Side-chain substitutions in a minibinder designed against a Listeria DUF1871 protein

The target was a DUF1871 domain-containing protein from Listeria, or possibly one domain of it. The site comprised a largely hydrophobic loop, the acidic start of the following helix and a neighbouring helix end. All structures and effects described here were computed, and none was measured by experiment.

Target sequence: MKSNVVKSVINEWDPINLFPLAPENEYEVEIASIGKFMEESSNMTVAKLSKRIGETFVEAFGIDVYTQTSEGEIAKQILKNFYND

Starting binder sequence: SEEEIKKILEKEINAAVDELKELLEELKELRKKIPDAEADIKMEQSEELLEIVSDVLTDEESTAQEYAKALSILIIKIRRMRAIIRKLRKRLQ

Predicted structure:
Amino acid sequence: MKSNVVKSVINEWDPINLFPLAPENEYEVEIASIGKFMEESSNMTVAKLSKRIGETFVEAFGIDVYTQTSEGEIAKQILKNFYND
Amino acid sequence: SEEEIKKILEKEINAAVDELKELLEELKELRKKIPDAEADIKMEQSEELLEIVSDVLTDEESTAQEYAKALSILIIKIRRMRAIIRKLRKRLQ
Repeated sequence: MKSNVVKSVINEWDPINLFPLAPENEYEVEIASIGKFMEESSNMTVAKLSKRIGETFVEAFGIDVYTQTSEGEIAKQILKNFYND
Repeated sequence: SEEEIKKILEKEINAAVDELKELLEELKELRKKIPDAEADIKMEQSEELLEIVSDVLTDEESTAQEYAKALSILIIKIRRMRAIIRKLRKRLQ
């Protein structure tokens, strides 16, 4: 359920511009990592999530492929949907 | 011409496909020794990507831009496969 929110936002964001050609689950490892981070934190903030999103994508794709730009907005979208039912 | 560009890209795509297939087989062998959920996901992703690339190459309507995009995605996948393979090999040593 909560990983579905992360999946939806990350796939729509598509920061590496992989879609529509790449497999639909191309970000699944990154989505799972971010979702686990959120589940393990008792005090999630936009700043904490934004930093983890950036670190996750830099680690996964490298700075030559991933340009850090809008993680703050993505974190806001995830948190809005994660805690809003 | 666009057809000449597609021919050049196709050679590079085929070389990348061959490398991805080799990495996929290597990961399958390592996976037998070390269960790893990330490796399973990446094997599935690679198998699907190979099918998608085959569809791009066999579709007469595919553009040179689609060929270039397929190549860039293959290169990224190869990097990710090399990374998971290195991770698993380190755990075996």

The 93-residue binder faced the site with its second helix (including positions 38 to 52) and its third (including 66 to 80). Each mutant was made from, and compared with, the best design up to that point, called the working design.

The first mutant was Lys69Gly/Ile76Asn. Lys69 had hydrogen-bonded to the backbone of target Asn17 and rested against Leu21, while Ile76 lay against target Phe61. The mutant was a much poorer predicted binder and could not be placed reliably on the target. Losing a hydrogen-bond donor and a hydrophobic contact together may have been responsible.

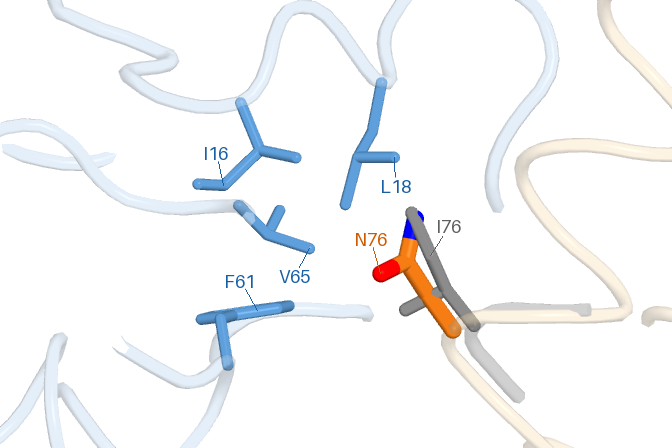
Ile76Asn is shown with the old side chain in gray, the new one in orange and target Ile16, Leu18, Phe61 and Val65 in blue. Each close-up shows one of several predicted models, with close polar atoms joined by dashes; the description keeps to bonds found in a majority of the models.

In Ile73Val/Leu74Val, the replaced isoleucine had touched target Leu21 and Ala22, whereas the leucine had no persistent partner. The pair was predicted to improve binding and became the working design. Val73 met target Leu18 and Ala22, Val74 stayed out of contact, and binder Lys69 and Arg79 gained backbone hydrogen bonds to target Phe19 and Phe61, respectively. A smaller residue at 73 may have let the helix sit closer, although its effect was not isolated.

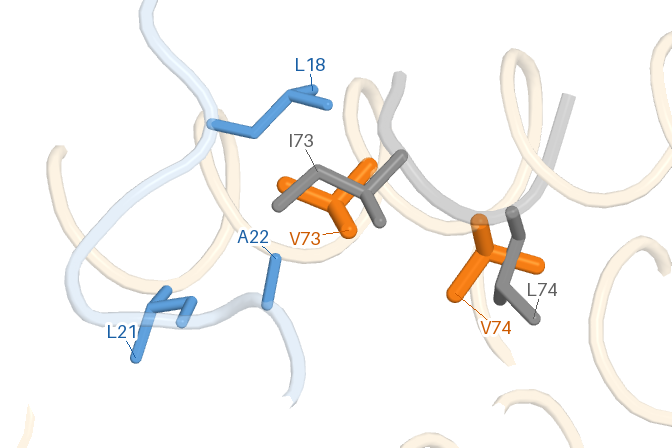
Ile73Val/Leu74Val is shown beside target Leu18, Leu21 and Ala22.

Gln45Ser/Glu48Tyr/Arg80His spanned both helices. Gln45 had bonded to the backbone of target Asn25 and Glu26, and Glu48 had touched target Pro23. Arg80 had formed salt bridges with target Glu26 and Glu30, bonded to the Glu26 backbone and leaned on Phe61. The modelled interaction became far weaker, with no dependable binding mode. Serine and histidine probably lacked the reach of the original side chains.

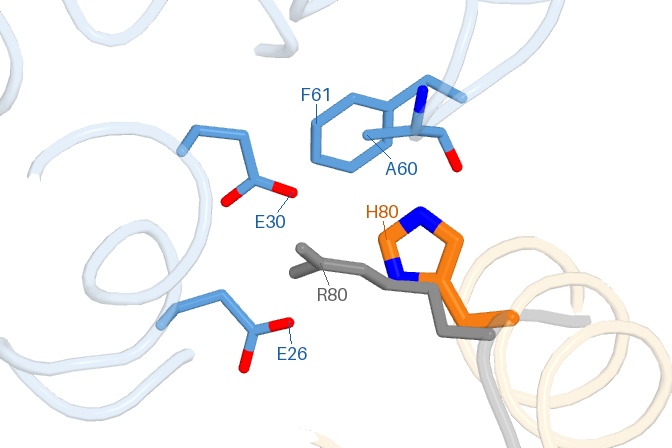
Arg80His is shown with target Glu26, Glu30, Ala60 and Phe61.

Glu48Ser/Val73Ile shortened a side chain touching target Pro23 and restored isoleucine where valine had met target Leu18 and Ala22. This was a poorer predicted binder. Ser48 still reached Pro23, but Ile73 exchanged Ala22 for Leu21, and binder Lys69 lost its bond to the target Phe19 backbone. This again suggested that the extra bulk at 73 hindered the fit, though Ser48 could have contributed.

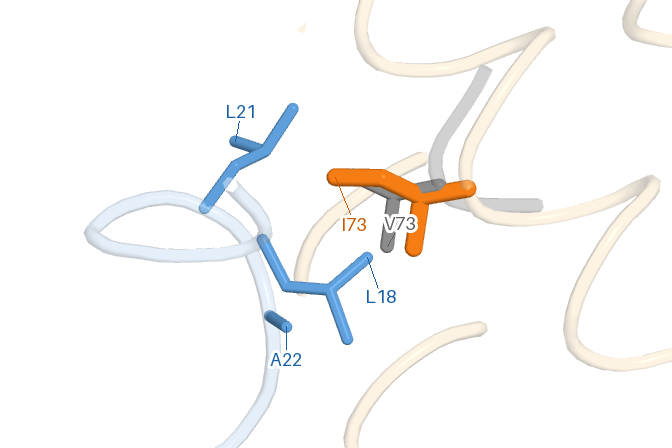
Val73Ile is shown against target Leu18, Leu21 and Ala22.

Glu38Gly/Lys69Glu replaced a residue touching target Val29 and the lysine bonded to the backbone of target Asn17 and Phe19. Predicted binding was severely impaired, and the binder's position was uncertain. Glutamate cannot ordinarily donate hydrogen bonds to backbone carbonyls, and glycine tends to destabilize helices, so either could have mattered.

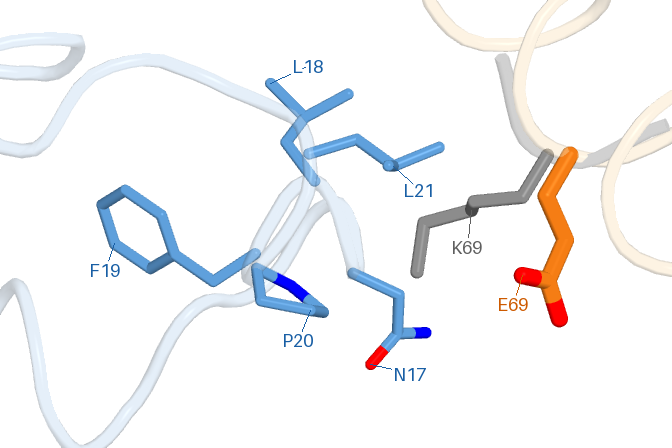
Lys69Glu is shown beside the target loop from Asn17 to Leu21.

Gln45Glu/Glu66Met altered the glutamine bonded to the backbone of target Asn25 and Glu26, and a residue that only grazed target Leu21. The result was a far poorer predicted binder with no well-defined complex. Glu45 was the likelier cause, since it replaced an amide donor with a negative charge beside an acidic surface.

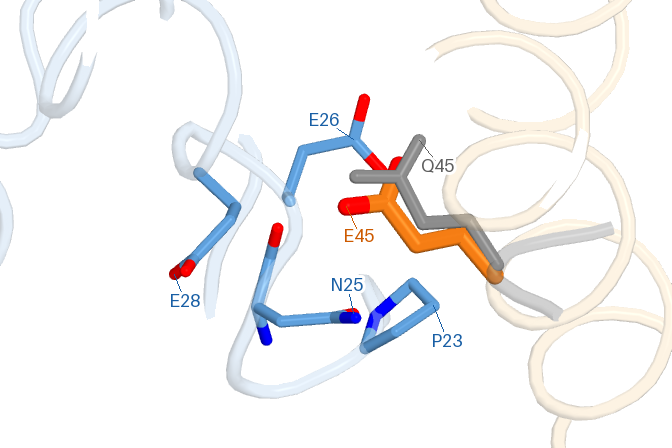
Gln45Glu, laid onto the earlier design's pose, is shown with target Pro23, Asn25, Glu26 and Glu28.

Both residues replaced in Glu48Phe/Leu49Gln had rested against target Pro23. The modelled interaction weakened greatly. Phe48 kept that contact, while Gln49 gave it up for a hydrogen bond to the backbone of target Leu21. These contacts did not readily explain so large a loss.

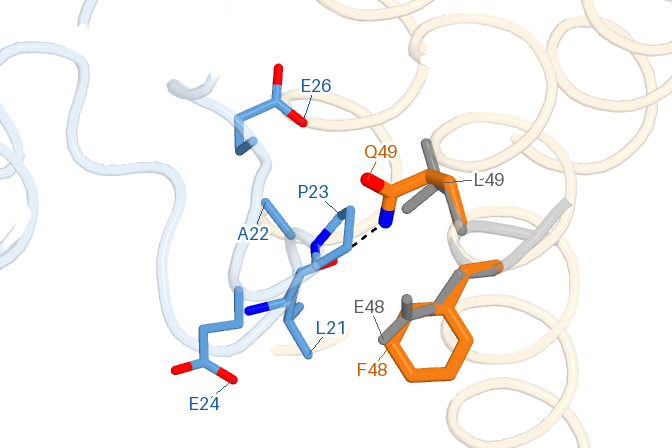
Glu48Phe/Leu49Gln is shown with target Leu21 to Glu24 and Glu26.

Leu49Val/Ala70Ser changed the leucine against target Pro23 and an alanine just within reach of target Leu21. It was predicted to impair binding. Both new residues kept similar contacts, but binder Ile41 left target Glu28 and binder Arg79 lost its bond to the target Phe61 backbone. Binder Val73 and Ile76 gained hydrophobic contacts, suggesting a shifted fit that was less favourable overall.

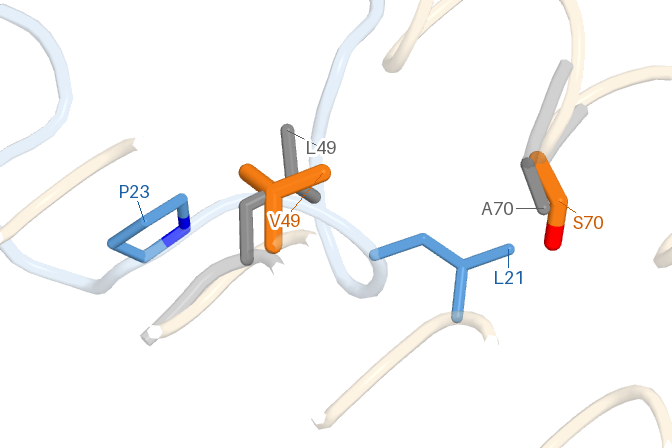
Leu49Val/Ala70Ser is shown near target Leu21 and Pro23.

Lys42Trp/Glu44Tyr/Lys69Ala replaced residues brushing target Val29 and Asn25, respectively, and the lysine bonded to the target loop. Predicted binding fell sharply. Trp42 settled against Val29 and Tyr44 remained marginal, while Ala69 made no hydrogen bonds and binder Leu49 and Ile52 lost target Pro23. The added aromatic contact apparently could not offset a looser hold on the loop.

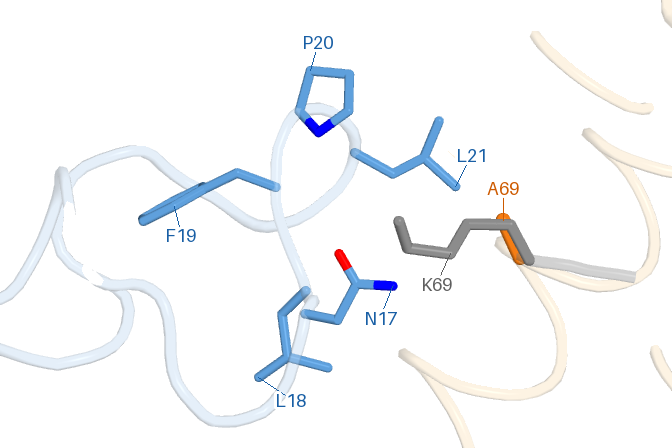
Lys69Ala is shown with target residues Asn17 to Leu21.

Ala70Met/Arg80Tyr enlarged the alanine near target Leu21 and replaced the arginine bridging target Glu26 and Glu30. This mutant was a much poorer predicted binder. Met70 reached Leu21, and Tyr80 hydrogen-bonded to Glu30 and lay against target Ala60 and Phe61. The salt bridges were gone, however, and a neutral hydroxyl was probably an inadequate replacement.

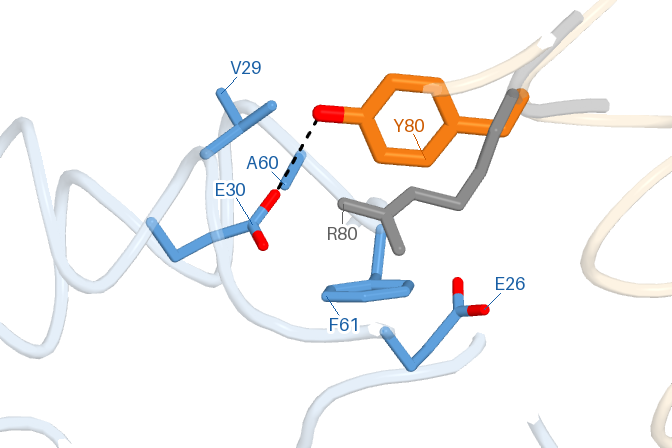
Arg80Tyr is shown among target Glu26, Val29, Glu30, Ala60 and Phe61.

In Glu44Pro/Leu49Met/Ala70Leu, the original residues had skimmed target Asn25, touched Pro23 and skimmed Leu21, respectively. The modelled interaction became much weaker. Met49 contacted target Ala22 and Pro23, and Leu70 contacted Leu21, but binder Glu38 and Ile41 lost their hold on the target's acidic helix. Proline, which lacks a backbone amide hydrogen, may have distorted the binder's second helix.

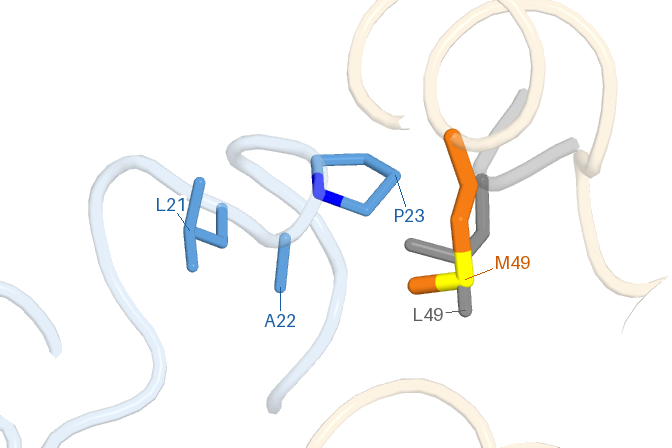
Leu49Met is shown beside target Leu21, Ala22 and Pro23.

Gln45Tyr/Arg80Asn replaced residues that had both bonded to the backbone of target Glu26, the arginine also pairing with its carboxylate. The substitutions were predicted to impair binding severely and left no credible docked arrangement. Tyrosine probably could not reproduce the amide's geometry, and asparagine was short and uncharged.

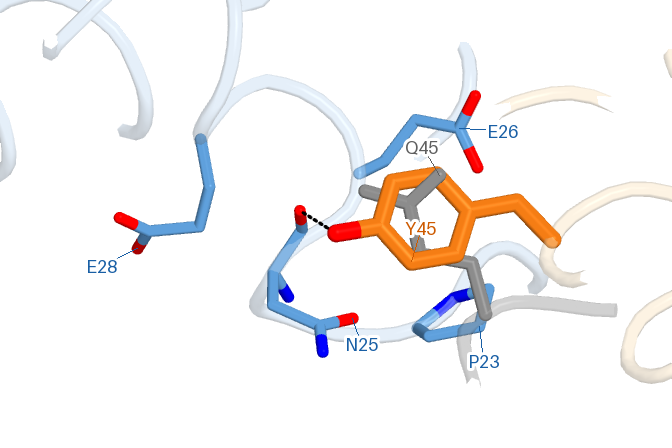
Gln45Tyr is shown near target Pro23, Asn25, Glu26 and Glu28.

Glu48Gly/Leu49Gln/Lys77Glu changed neighbouring residues against target Pro23 and the lysine paired with target Glu26. It was a far poorer predicted binder, and its placement was unresolved. Repulsion between Glu77 and Glu26 was a plausible cause, perhaps compounded by glycine within a helix.

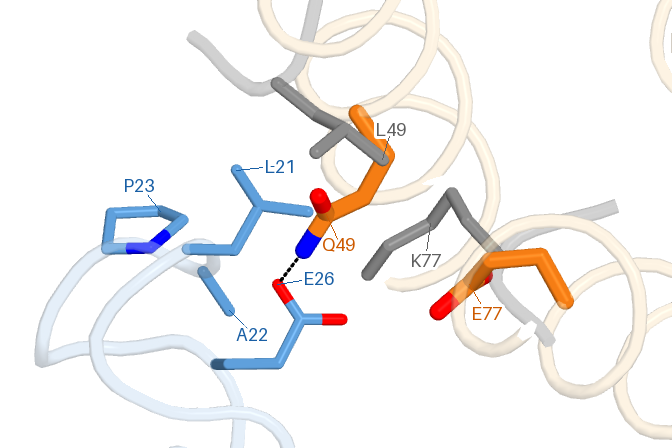
Leu49Gln and Lys77Glu are shown with target Leu21, Ala22, Pro23 and Glu26.

Lys69Tyr/Arg79Val/Arg80Leu replaced the loop-bonding lysine and the arginines paired with target Asp64 (Arg79) and target Glu26 and Glu30 (Arg80). The modelled interaction was greatly weakened. Tyr69 bonded to the backbone of target Asn17, Leu18 and Phe19, but Val79 and Leu80 made only glancing contacts. Loss of the arginine salt bridges probably dominated, despite a new one between binder Lys42 and target Glu30.

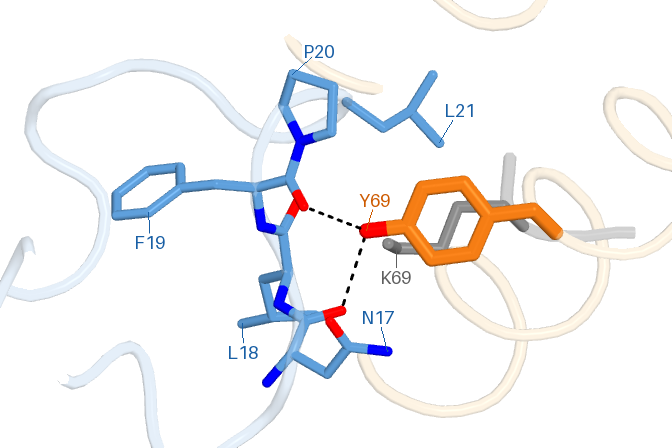
Lys69Tyr is shown along the target loop from Asn17 to Leu21.

Glu38Tyr/Ile52Met/Lys69Met altered residues meeting target Val29, target Leu21 and Pro23, and the target loop backbone, respectively. Predicted binding was much poorer. Tyr38 kept Val29, Met52 kept only Leu21, and Met69 merely skirted the loop. Methionine resembles lysine in length but lacks its amino group, suggesting that a hydrophobic chain alone did not suffice there.

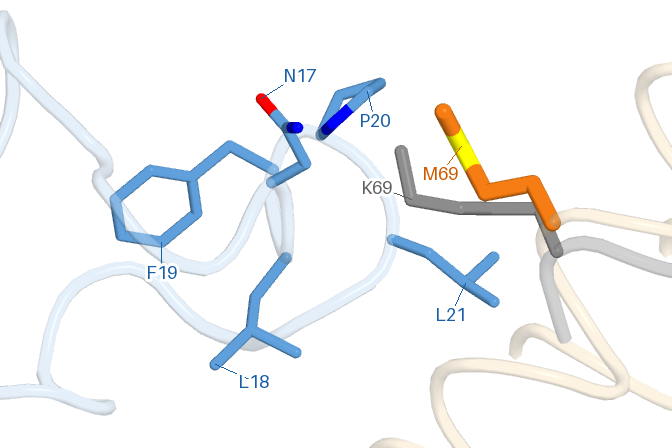
Lys69Met is shown next to target Asn17 through Leu21.

Glu44Ser/Leu49Gln/Ala70Leu replaced a residue grazing target Asn25, the leucine against target Pro23 and the alanine near target Leu21. The modelled interaction became stronger, and this mutant became the working design. Ser44 had no lasting contact, but Gln49 bonded to the Leu21 backbone while Leu70 and binder Val73 closed around its side chain. Binder Lys69 and Arg79 lost backbone bonds to target Asn17 and Phe61. Fuller engagement of Leu21 probably outweighed these losses, and the earlier setbacks involving Gln49 or Leu70 may have arisen from the accompanying substitutions.

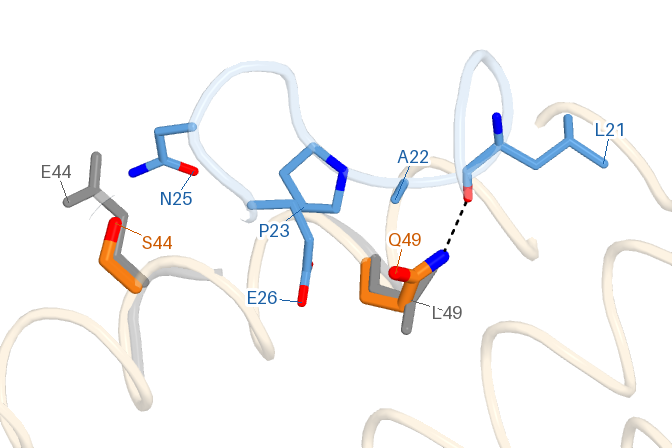
Glu44Ser and Leu49Gln are shown with target Leu21, Ala22, Pro23, Asn25 and Glu26.

Leu70His/Arg80Glu changed the leucine against target Leu21 and the arginine between target Glu26 and Glu30. The pair was predicted to impair binding greatly, and no trustworthy complex emerged. Glu80 was likely repelled by the glutamates, while histidine offered Leu21 a more polar partner.

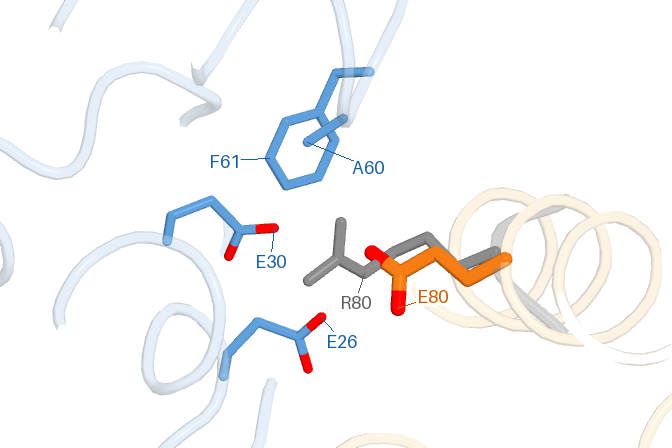
Arg80Glu, laid onto the earlier design's pose, is shown with target Glu26, Glu30, Ala60 and Phe61.

In Ile52Val/Lys69Gln/Lys77His, Ile52 had covered target Leu21 to Pro23, Lys69 had bonded to target Asn17 and Phe19, and Lys77 had paired with target Glu26. A much poorer predicted binder resulted. Val52 retained only Leu21, Gln69 bonded to the Asn17 backbone but not Phe19, and His77 formed a hydrogen bond in place of the salt bridge. These partial losses may have added up.

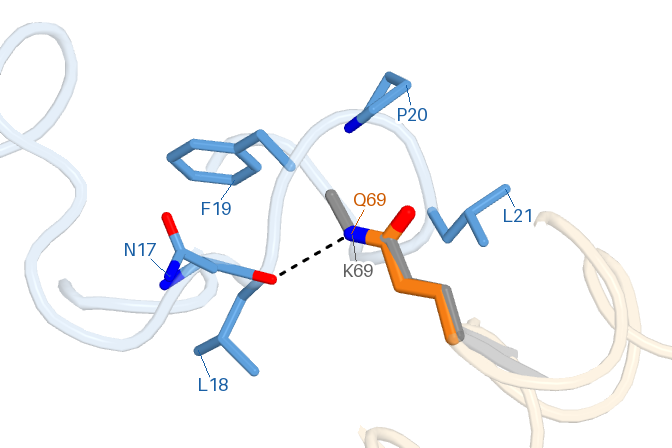
Lys69Gln is shown beside target residues Asn17 to Leu21.

Lys42His/Lys77Arg replaced a lysine brushing target Val29 and the one paired with target Glu26. The mutant was a better predicted binder and was carried forward. His42 remained peripheral and Arg77 kept the salt bridge, so the contacts did not explain the gain. The broader guanidinium group may have suited the carboxylate better, but neither substitution was tested alone.

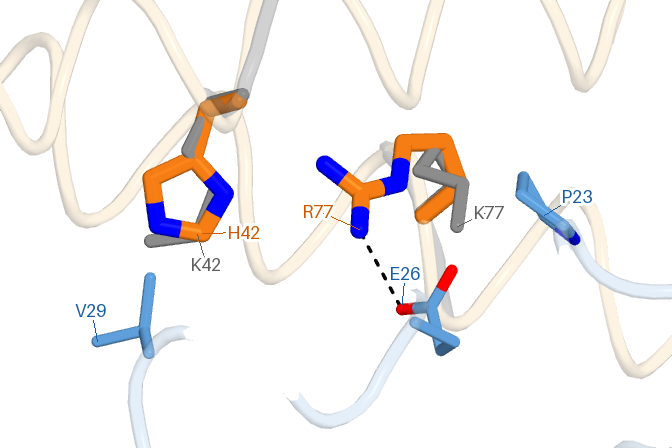
Lys42His/Lys77Arg is shown with target Pro23, Glu26 and Val29.

This last mutant, Lys42His/Glu44Ser/Leu49Gln/Ala70Leu/Ile73Val/Leu74Val/Lys77Arg relative to the start, was the best overall. It was a far better predicted binder than the starting design, with a confidently modelled interface.

Final binder sequence: SEEEIKKILEKEINAAVDELKELLEELKELRKKIPDAEADIHMSQSEEQLEIVSDVLTDEESTAQEYAKLLSVVIIRIRRMRAIIRKLRKRLQ

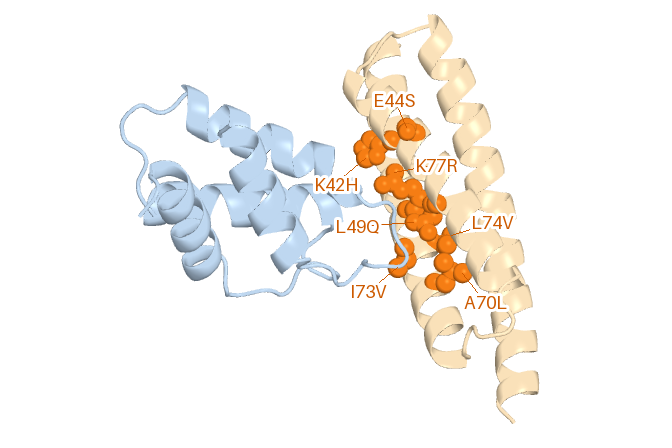
The final complex is shown with the target in pale blue, the binder in pale orange and side chains that differ from the start as orange spheres.

Although no substitution was assessed singly, the predictions favoured positive charge facing the target's acidic residues: binder Arg80 between Glu26 and Glu30, Arg77 or lysine at Glu26, and Arg79 at Asp64. They also favoured hydrogen bonds to the exposed target backbone from binder Gln45, Lys69 and, in the final combination, Gln49. The preferred hydrophobic contacts were binder Ile52, Leu70 and a compact Val73 around target Leu21 and its neighbours, with Ile76 against target Phe61 and Ile41 against target Val29. Every mutant replacing binder Gln45, Glu48, Lys69 or Arg80 was a poorer predicted binder. The predictions also argued against acidic residues at binder positions 45, 69, 77 and 80, and against glycine or proline within the contacting helices.